# A minibinder on the loops and strands of an MBT domain-containing protein

A phenylalanine in one of the target's loops was the most distinctive residue of this site, with several aromatic rings of the starting binder gathered around it. The target was MBT domain-containing protein 1-like from Clupeocephala, possibly just one domain of it, and the binder was a helical protein of 92 residues. All structures and outcomes here were computed, not measured.

Target: YSNLPFRWFEYLKESKSLAAPVNLFNKEVPNHRFCPGMKLEAVDLMEPRLVCVATVTRIVHRLLRIHFDGWEDEYDQWVDCESPDLYPVGWCQLTGYQLQPPAVTAGSRELQSASKQRKKSQQYKGQKK

Starting binder: SPLGQIFRAAIVAMLNAGSEGFYEAFRQTLKEALENGDPNYDPELVKELLEMSDDDLKEIVAPFKEFLSSFSKDDLETLQEMTNKELLLLFQ

Predicted structure:
Amino acid sequence: YSNLPFRWFEYLKESKSLAAPVNLFNKEVPNHRFCPGMKLEAVDLMEPRLVCVATVTRIVHRLLRIHFDGWEDEYDQWVDCESPDLYPVGWCQLTGYQLQPPAVTAGSRELQSASKQRKKSQQYKGQKK
Amino acid sequence: SPLGQIFRAAIVAMLNAGSEGFYEAFRQTLKEALENGDPNYDPELVKELLEMSDDDLKEIVAPFKEFLSSFSKDDLETLQEMTNKELLLLFQ
Repeated sequence: YSNLPFRWFEYLKESKSLAAPVNLFNKEVPNHRFCPGMKLEAVDLMEPRLVCVATVTRIVHRLLRIHFDGWEDEYDQWVDCESPDLYPVGWCQLTGYQLQPPAVTAGSRELQSASKQRKKSQQYKGQKK
Repeated sequence: SPLGQIFRAAIVAMLNAGSEGFYEAFRQTLKEALENGDPNYDPELVKELLEMSDDDLKEIVAPFKEFLSSFSKDDLETLQEMTNKELLLLFQ
């Protein structure tokens, strides 16, 4: 029996078959009404217990770039426009969840930045392919 | 992931050559990645893709070409800045 890795492309070619139709891309862009500059409250995906004051800074297709106010741009994150990790302004106040304010003081920003930097490094190691 | 790497090379190919010349640019992108040891690519995957016939390669890459053909140059440049994990957000 073969010990060679299975290869879909060779198998489909040899069997004269087509892969079943599956939409590879999410081609639909919802009318989400986000615009650059809008504020929201967003989960920090590197530290998911935190909900932070954030700004939509870029929009590409259905994706939003989320900037955490007062933090460096290296901590920005891309999310789908229908991500469950986005909340309207006032959500934390309404629900009683603690809202992380913008990073504006040098000491506070230094401490929070170190934590986020460690988290981003771990994410690099965790991705596989 | 193989899909993220193929998508990244397709983004570069669309930026470099647009829809015309896309497949030649895709092959050239992979050749340069192999020559330069680009860490965004698995060299074994790249070698496999470069060994494919034109018909097989076109069949695999056509959905990426079609999807990307509607993006503006600025949007393609922005996609190029994203990680492979972030690019997968565009998949179902």

That phenylalanine, F25, sat in the target loop running from N23 to K27. The rest of the site centered on target strand residues R58, V60, L63 and W78, with H61 in a loop between V60 and L63. Each step mutated the working design, meaning the best binder so far, and was compared with it.

## The strands and the binder's late helices

Step 1 was T78E+L90F. Binder T78, in helix 5, hydrogen-bonded to target R58 and lay against R58, V60 and W78. Binder L90, in helix 6, touched target H61 and L63 and made a backbone hydrogen bond with N26. Relative to the working design, the pair greatly weakened the predicted association. No reliable pose emerged, so there were no new contacts to read. Glutamate might seem a natural partner for arginine, but it would also put a charge against valine and tryptophan.

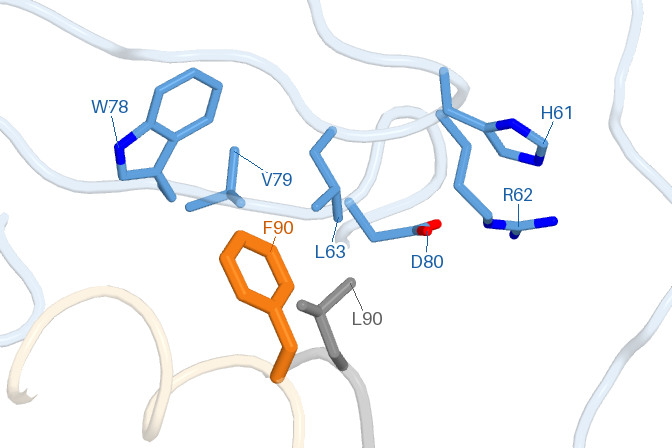
L90F near target H61, L63 and W78, with the old side chain gray, the new one orange and target residues blue. Throughout, dashed lines are the polar contacts of just the one model drawn; only those that persist from model to model count as bonds in the text.

Step 2 was L79I+L90V, changing L90 again along with the helix 5 leucine that rested on target V60. Once these were introduced, the modelled interaction weakened sharply and the binder's placement became uncertain. Both replacements are hydrophobic, but they branch at the beta carbon, which may have spoiled the fit or strained the helices.

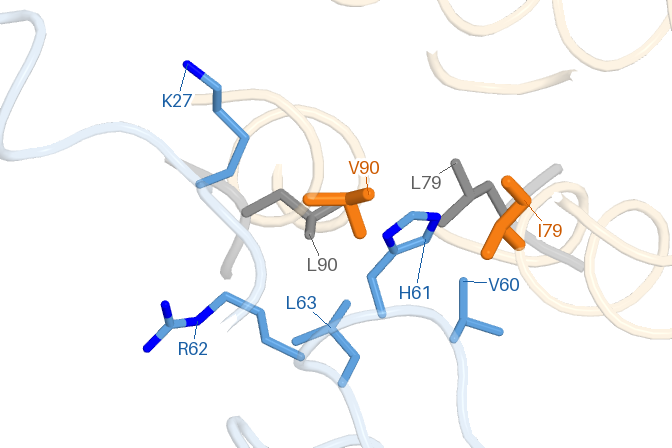
L90V and L79I with target V60, H61 and L63.

## The aromatic rings around target F25

Step 3 was E48D+F64L. Binder E48, in helix 3, formed a salt bridge with target R7, and F64, in helix 4, leaned on target L24 and F25. Here the mutations lowered predicted binding a great deal, leaving no trustworthy pose. Either the shorter acid or the loss of a broad ring could have been responsible.

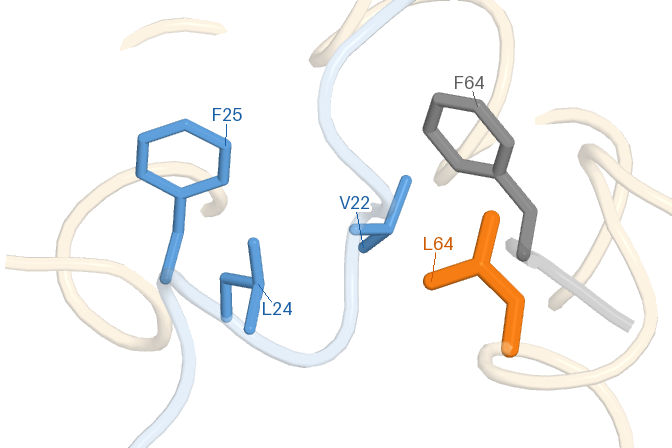
F64L beside target V22, L24 and F25.

Step 4 was L15A+F67I. Binder L15, in helix 1, had no steady target contact, while F67, in helix 4, spanned target F25, K27 and H61. The variant showed far poorer predicted binding and no settled position. Isoleucine probably could not bridge the two target loops as the ring had, though L15A may also have loosened the binder's fold.

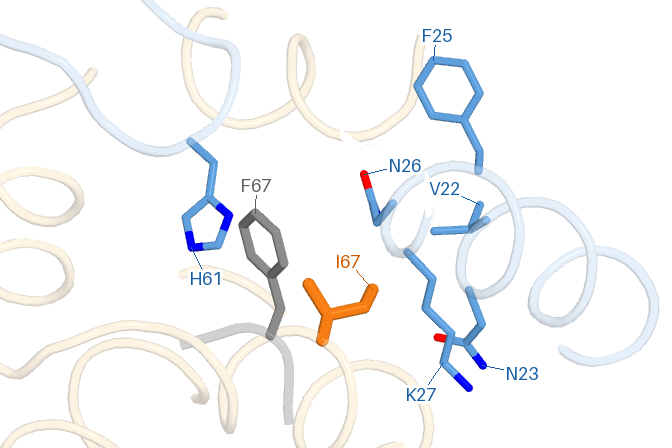
F67I among target F25, K27 and H61.

## Target W78 and the binder's C-terminal end

Step 5 was T78K+M82L, replacing the threonine bonded to target R58 and a loop methionine lying on target W78. Against the working design, this greatly weakened the computed association, with no dependable pose. Lysine could be repelled by R58, but glutamate had also been part of a large loss, so a simpler inference was that long, charged side chains fit poorly here. M82L may have contributed.

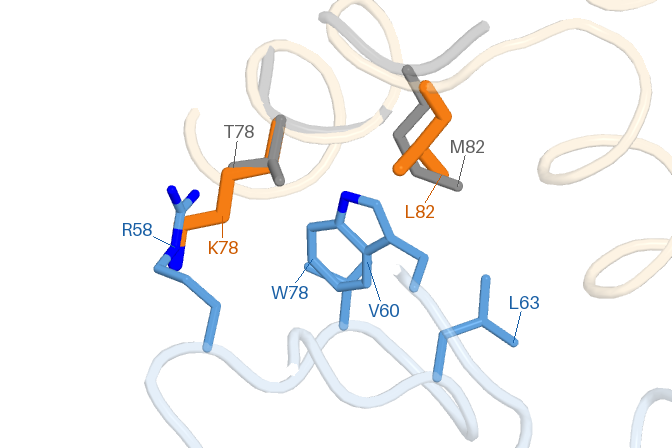
T78K and M82L, overlaid on the earlier pose, with target R58, V60 and W78.

Step 6 was T83S+L90F, pairing a binder loop residue that had no steady target contact with the leucine on target H61 and L63. With these in place, the predicted interaction persisted essentially unaltered, and the working design stayed. S83 remained uninvolved. F90 kept the leucine's contacts and also reached target F25. The site evidently had room for a ring, which pointed to T78E as the likely problem in step 1.

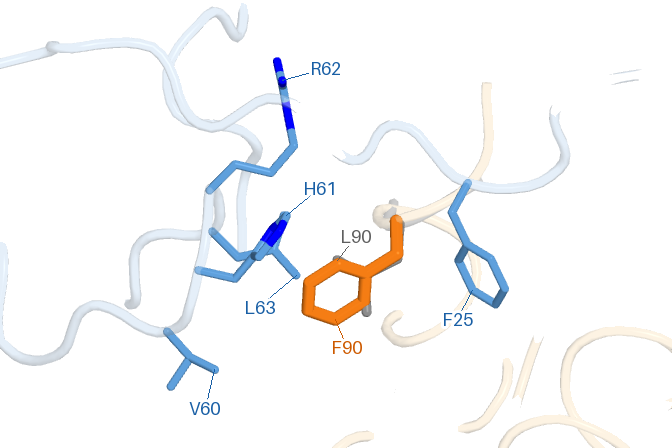
L90F with target F25, H61 and L63.

Step 7 was L90F+Q92N. Besides L90, it changed the binder's terminal glutamine, which lay along target N23, F25 and N26 and made a backbone hydrogen bond with L24. Here the pair kept predicted binding about steady and was not carried forward. F90 behaved as before. N92 kept the bond to L24 and the contact with N26, and hydrogen-bonded to the backbone of N23 and F25. The shorter amide seemed to suit that loop, though with no net gain in this pairing.

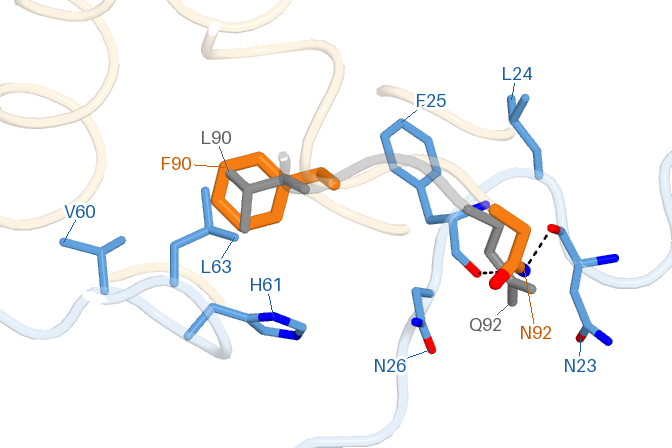
L90F and Q92N with target N23 through N26, H61 and L63.

Step 8 was L90E+F91H, changing the leucine on target H61 and L63 and its neighbor, which covered target L24 and F25. This variant showed much poorer modelled binding and could not be placed reliably. Both mutations made a hydrophobic contact more polar, and the cost of stripping water from such groups was a plausible cause.

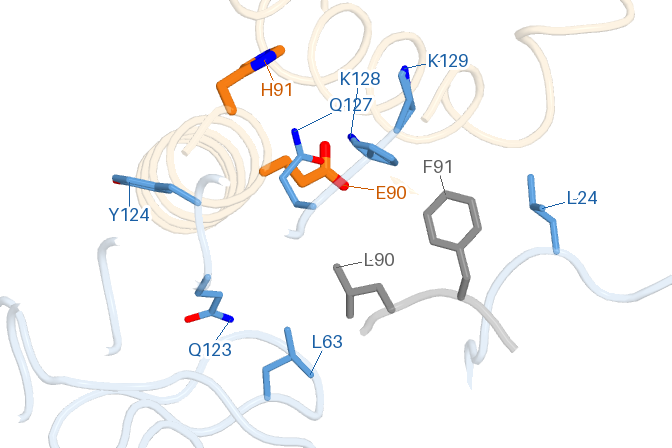
L90E and F91H, overlaid on the earlier pose, with target L24, L63 and residues of the target's C-terminal tail.

## The rim and the middle of the interface

Step 9 was D56V+D75Y. Binder D56, in helix 4, made no steady target contact, and D75, in helix 5, touched target V60. Compared with the working design, the predicted association was far weaker and the pose unresolved. Tyrosine may have been too bulky beside V60, or the binder may have missed either aspartate.

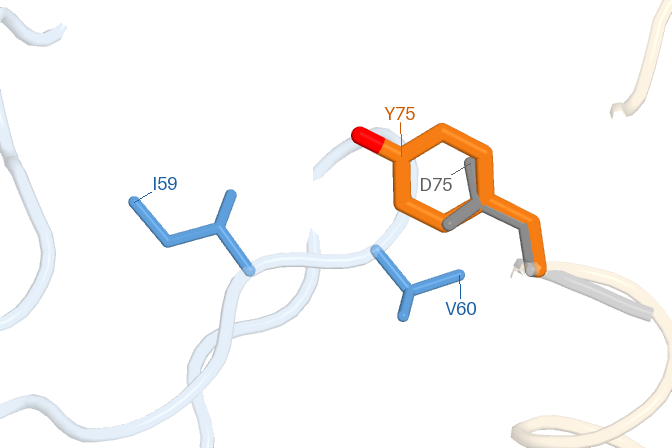
D75Y, overlaid on the earlier pose, near target I59 and V60.

Step 10 was D56S+F67H, again changing the noncontacting D56, now with the ring that spanned target F25, K27 and H61. Once these were introduced, the computed interaction weakened severely, with no credible pose. Histidine is aromatic but smaller and more polar, so together with step 4 this suggested a need for a large hydrophobic ring. However, D56 had also now changed in two large losses and could not be cleared.

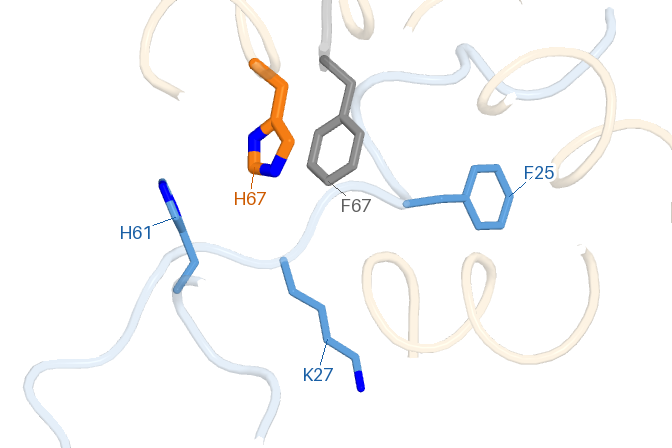
F67H with target F25, K27 and H61.

Step 11 was S1A+E81V. The binder's first residue only grazed target K128, and E81, in helix 5, just brushed target R58. Here the mutations lowered predicted binding drastically and left the placement uncertain. Such faint contacts did not explain so large an effect.

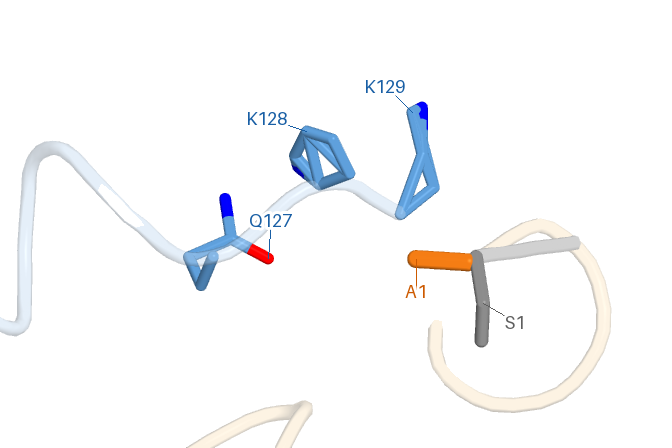
S1A, overlaid on the earlier pose, near target Q127, K128 and K129.

Step 12 was F7Y+I60W. Binder F7, in helix 1, rested on target F25, while binder I60, in helix 4, had no steady target contact. The variant showed poorer predicted binding, a plain loss though smaller than the earlier ones, and no reliable pose. The added hydroxyl may have lacked a partner, or tryptophan may have crowded the binder's own helices.

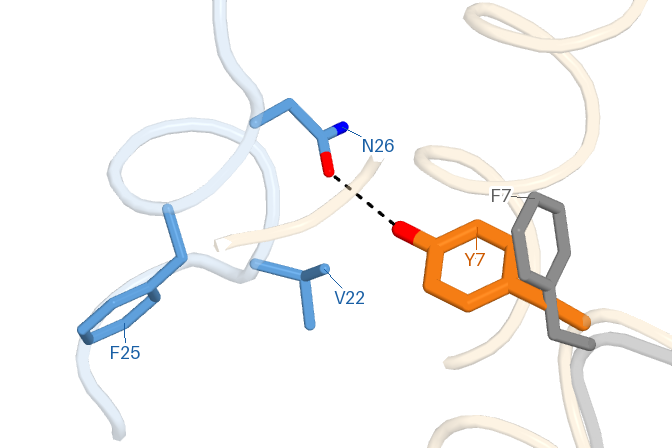
F7Y beside target V22, F25 and N26.

## The target loop, the strands and the binder's scaffold

Step 13 was E86D+Q92N, shortening the helix 6 glutamate on target W78 and the terminal glutamine along the target's F25 loop. Relative to the working design, the pair strengthened the predicted association, and both mutations were carried forward. D86 still touched W78, and N92 made the same backbone-directed bonds as in step 7. Those bonds may have helped anchor the terminus, but Q92N had brought no gain alongside L90F, so the benefit could have come from E86D or from the combination.

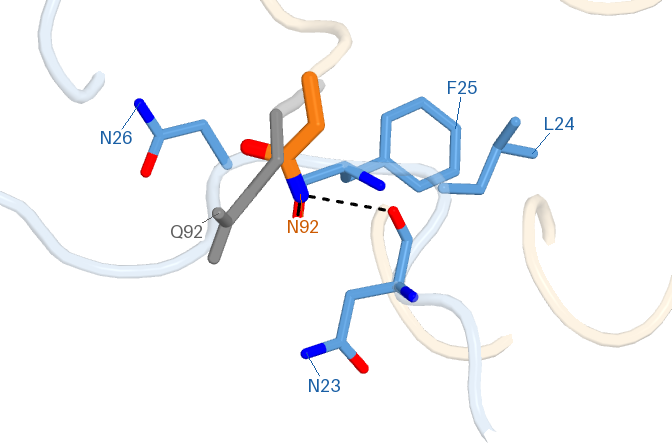
Q92N with target N23, L24, F25 and N26.

Step 14 was D42N+I60K, at binder positions in a loop and in helix 4, neither in steady contact with the target. With these introduced, the modelled interaction strengthened, and this became the working design. Neither new residue made a steady contact either, so the interface offered no explanation. An effect on the binder's fold or overall charge was possible.

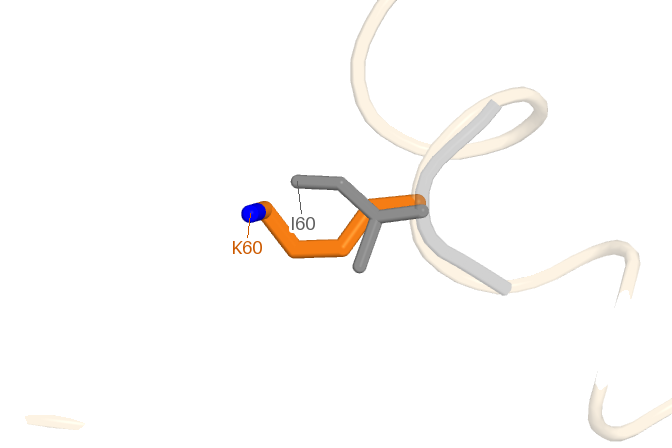
I60K in the binder, with no target residue close enough to be drawn.

Step 15 was F67V+L90I, altering the ring across target F25, K27 and H61 and the leucine on H61 and L63. Here the mutations lowered predicted binding steeply, and no clear pose remained. This fitted the earlier pattern: position 67 seemed to need its phenyl ring, and position 90 seemed to prefer leucine or phenylalanine over beta-branched residues. Neither effect was isolated.

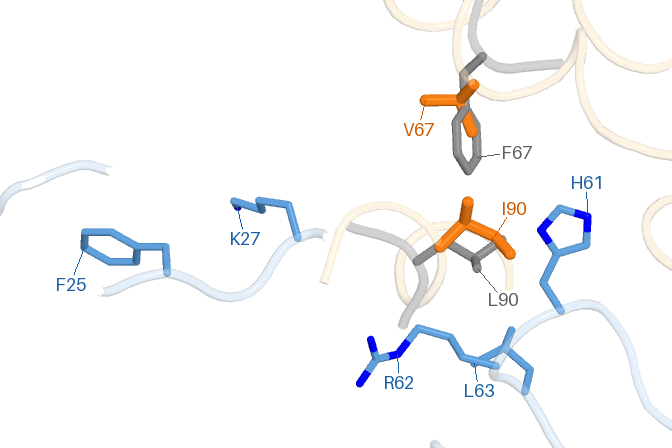
L90I and F67V with target F25, K27, H61 and L63.

Step 16 brought T78E+L90F to the updated working design, where T78 still met target R58, V60 and W78, and L90 still met H61 and L63. The variant showed far poorer computed binding, again without a dependable pose. Since L90F had been tolerated in steps 6 and 7, glutamate at binder position 78 remained the likelier cause.

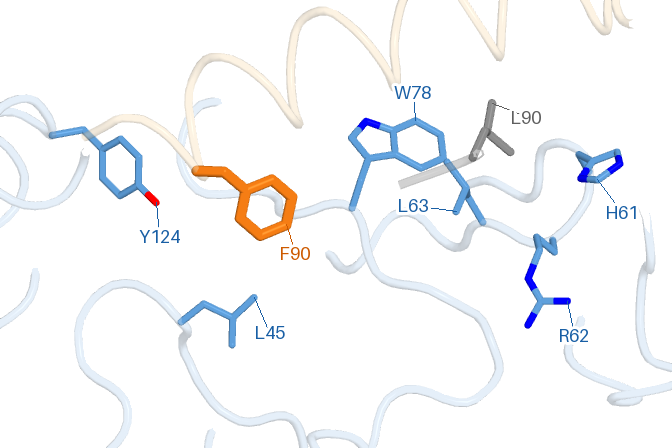
L90F, overlaid on the earlier pose, near target H61, L63 and W78.

Step 17 was F64Y+Q80S, changing the helix 4 ring on target L24 and F25 and a helix 5 glutamine with no steady target contact. Relative to the working design, the pair strengthened the predicted association and was kept. Y64 held the same contacts, and S80 made no steady one. Elsewhere, binder F71 lost its contact with target V60, and target R58 lost a hydrogen bond to the backbone of binder D74 and a salt bridge with binder D75. The contacts therefore did not account for the gain, though tyrosine preserved the ring that leucine had removed in step 3.

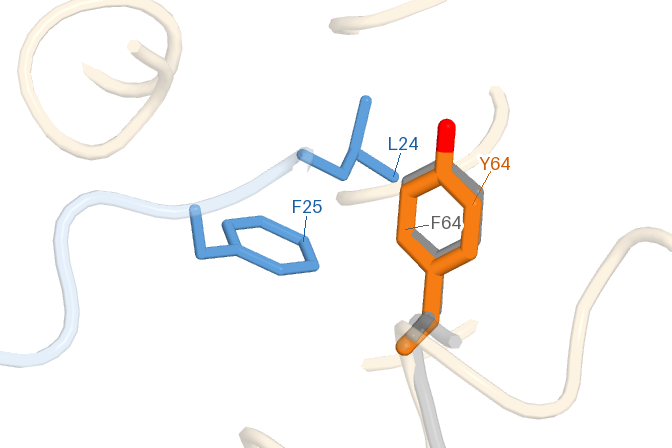
F64Y with target L24 and F25.

## What this target wants

The best design came from step 17 and carried D42N+I60K+F64Y+Q80S+E86D+Q92N. Its predicted binding was far better than the starting binder's, and its interface was modelled with confidence. The early contacts of binder E48 and M52 with target R7 and F9 were no longer part of it.

Final binder: SPLGQIFRAAIVAMLNAGSEGFYEAFRQTLKEALENGDPNYNPELVKELLEMSDDDLKEKVAPYKEFLSSFSKDDLETLSEMTNKDLLLLFN

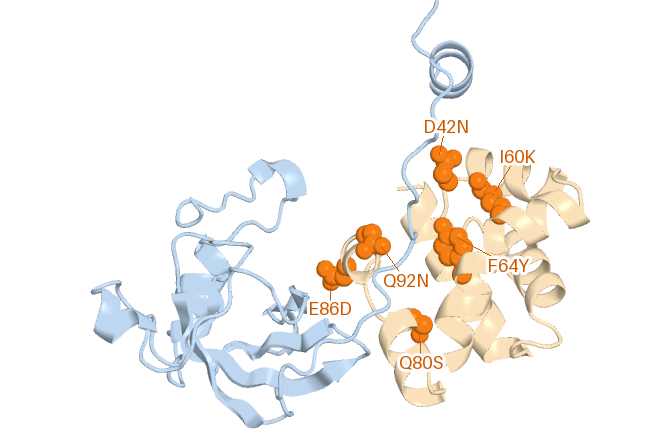
The final complex, with the target pale blue, the binder pale orange and side chains that differ from the start as orange spheres.

The predictions favored an aromatic cradle around target F25, built from phenylalanines at binder positions 7, 67 and 91 and tyrosine or phenylalanine at 64, with binder F71 against target H61. Binder position 90 took leucine or phenylalanine against target H61 and L63. At 92, the best design used a short amide bonded to the target loop's backbone.

On the strands, the predictions favored a small threonine at binder position 78, bonded to target R58. Binder D75 and L79 rested on target V60, while binder M82, D86 and L89 covered target W78.

The changes to avoid, by these predictions, were long charged residues at binder position 78, beta-branched or acidic residues at 90, smaller or more polar replacements for the rings at 67 and 91, leucine at 64, and a bulky ring at 75. Because every mutation came with a partner, these preferences remained inferences, and the gain in step 14 suggested that positions outside the interface mattered too.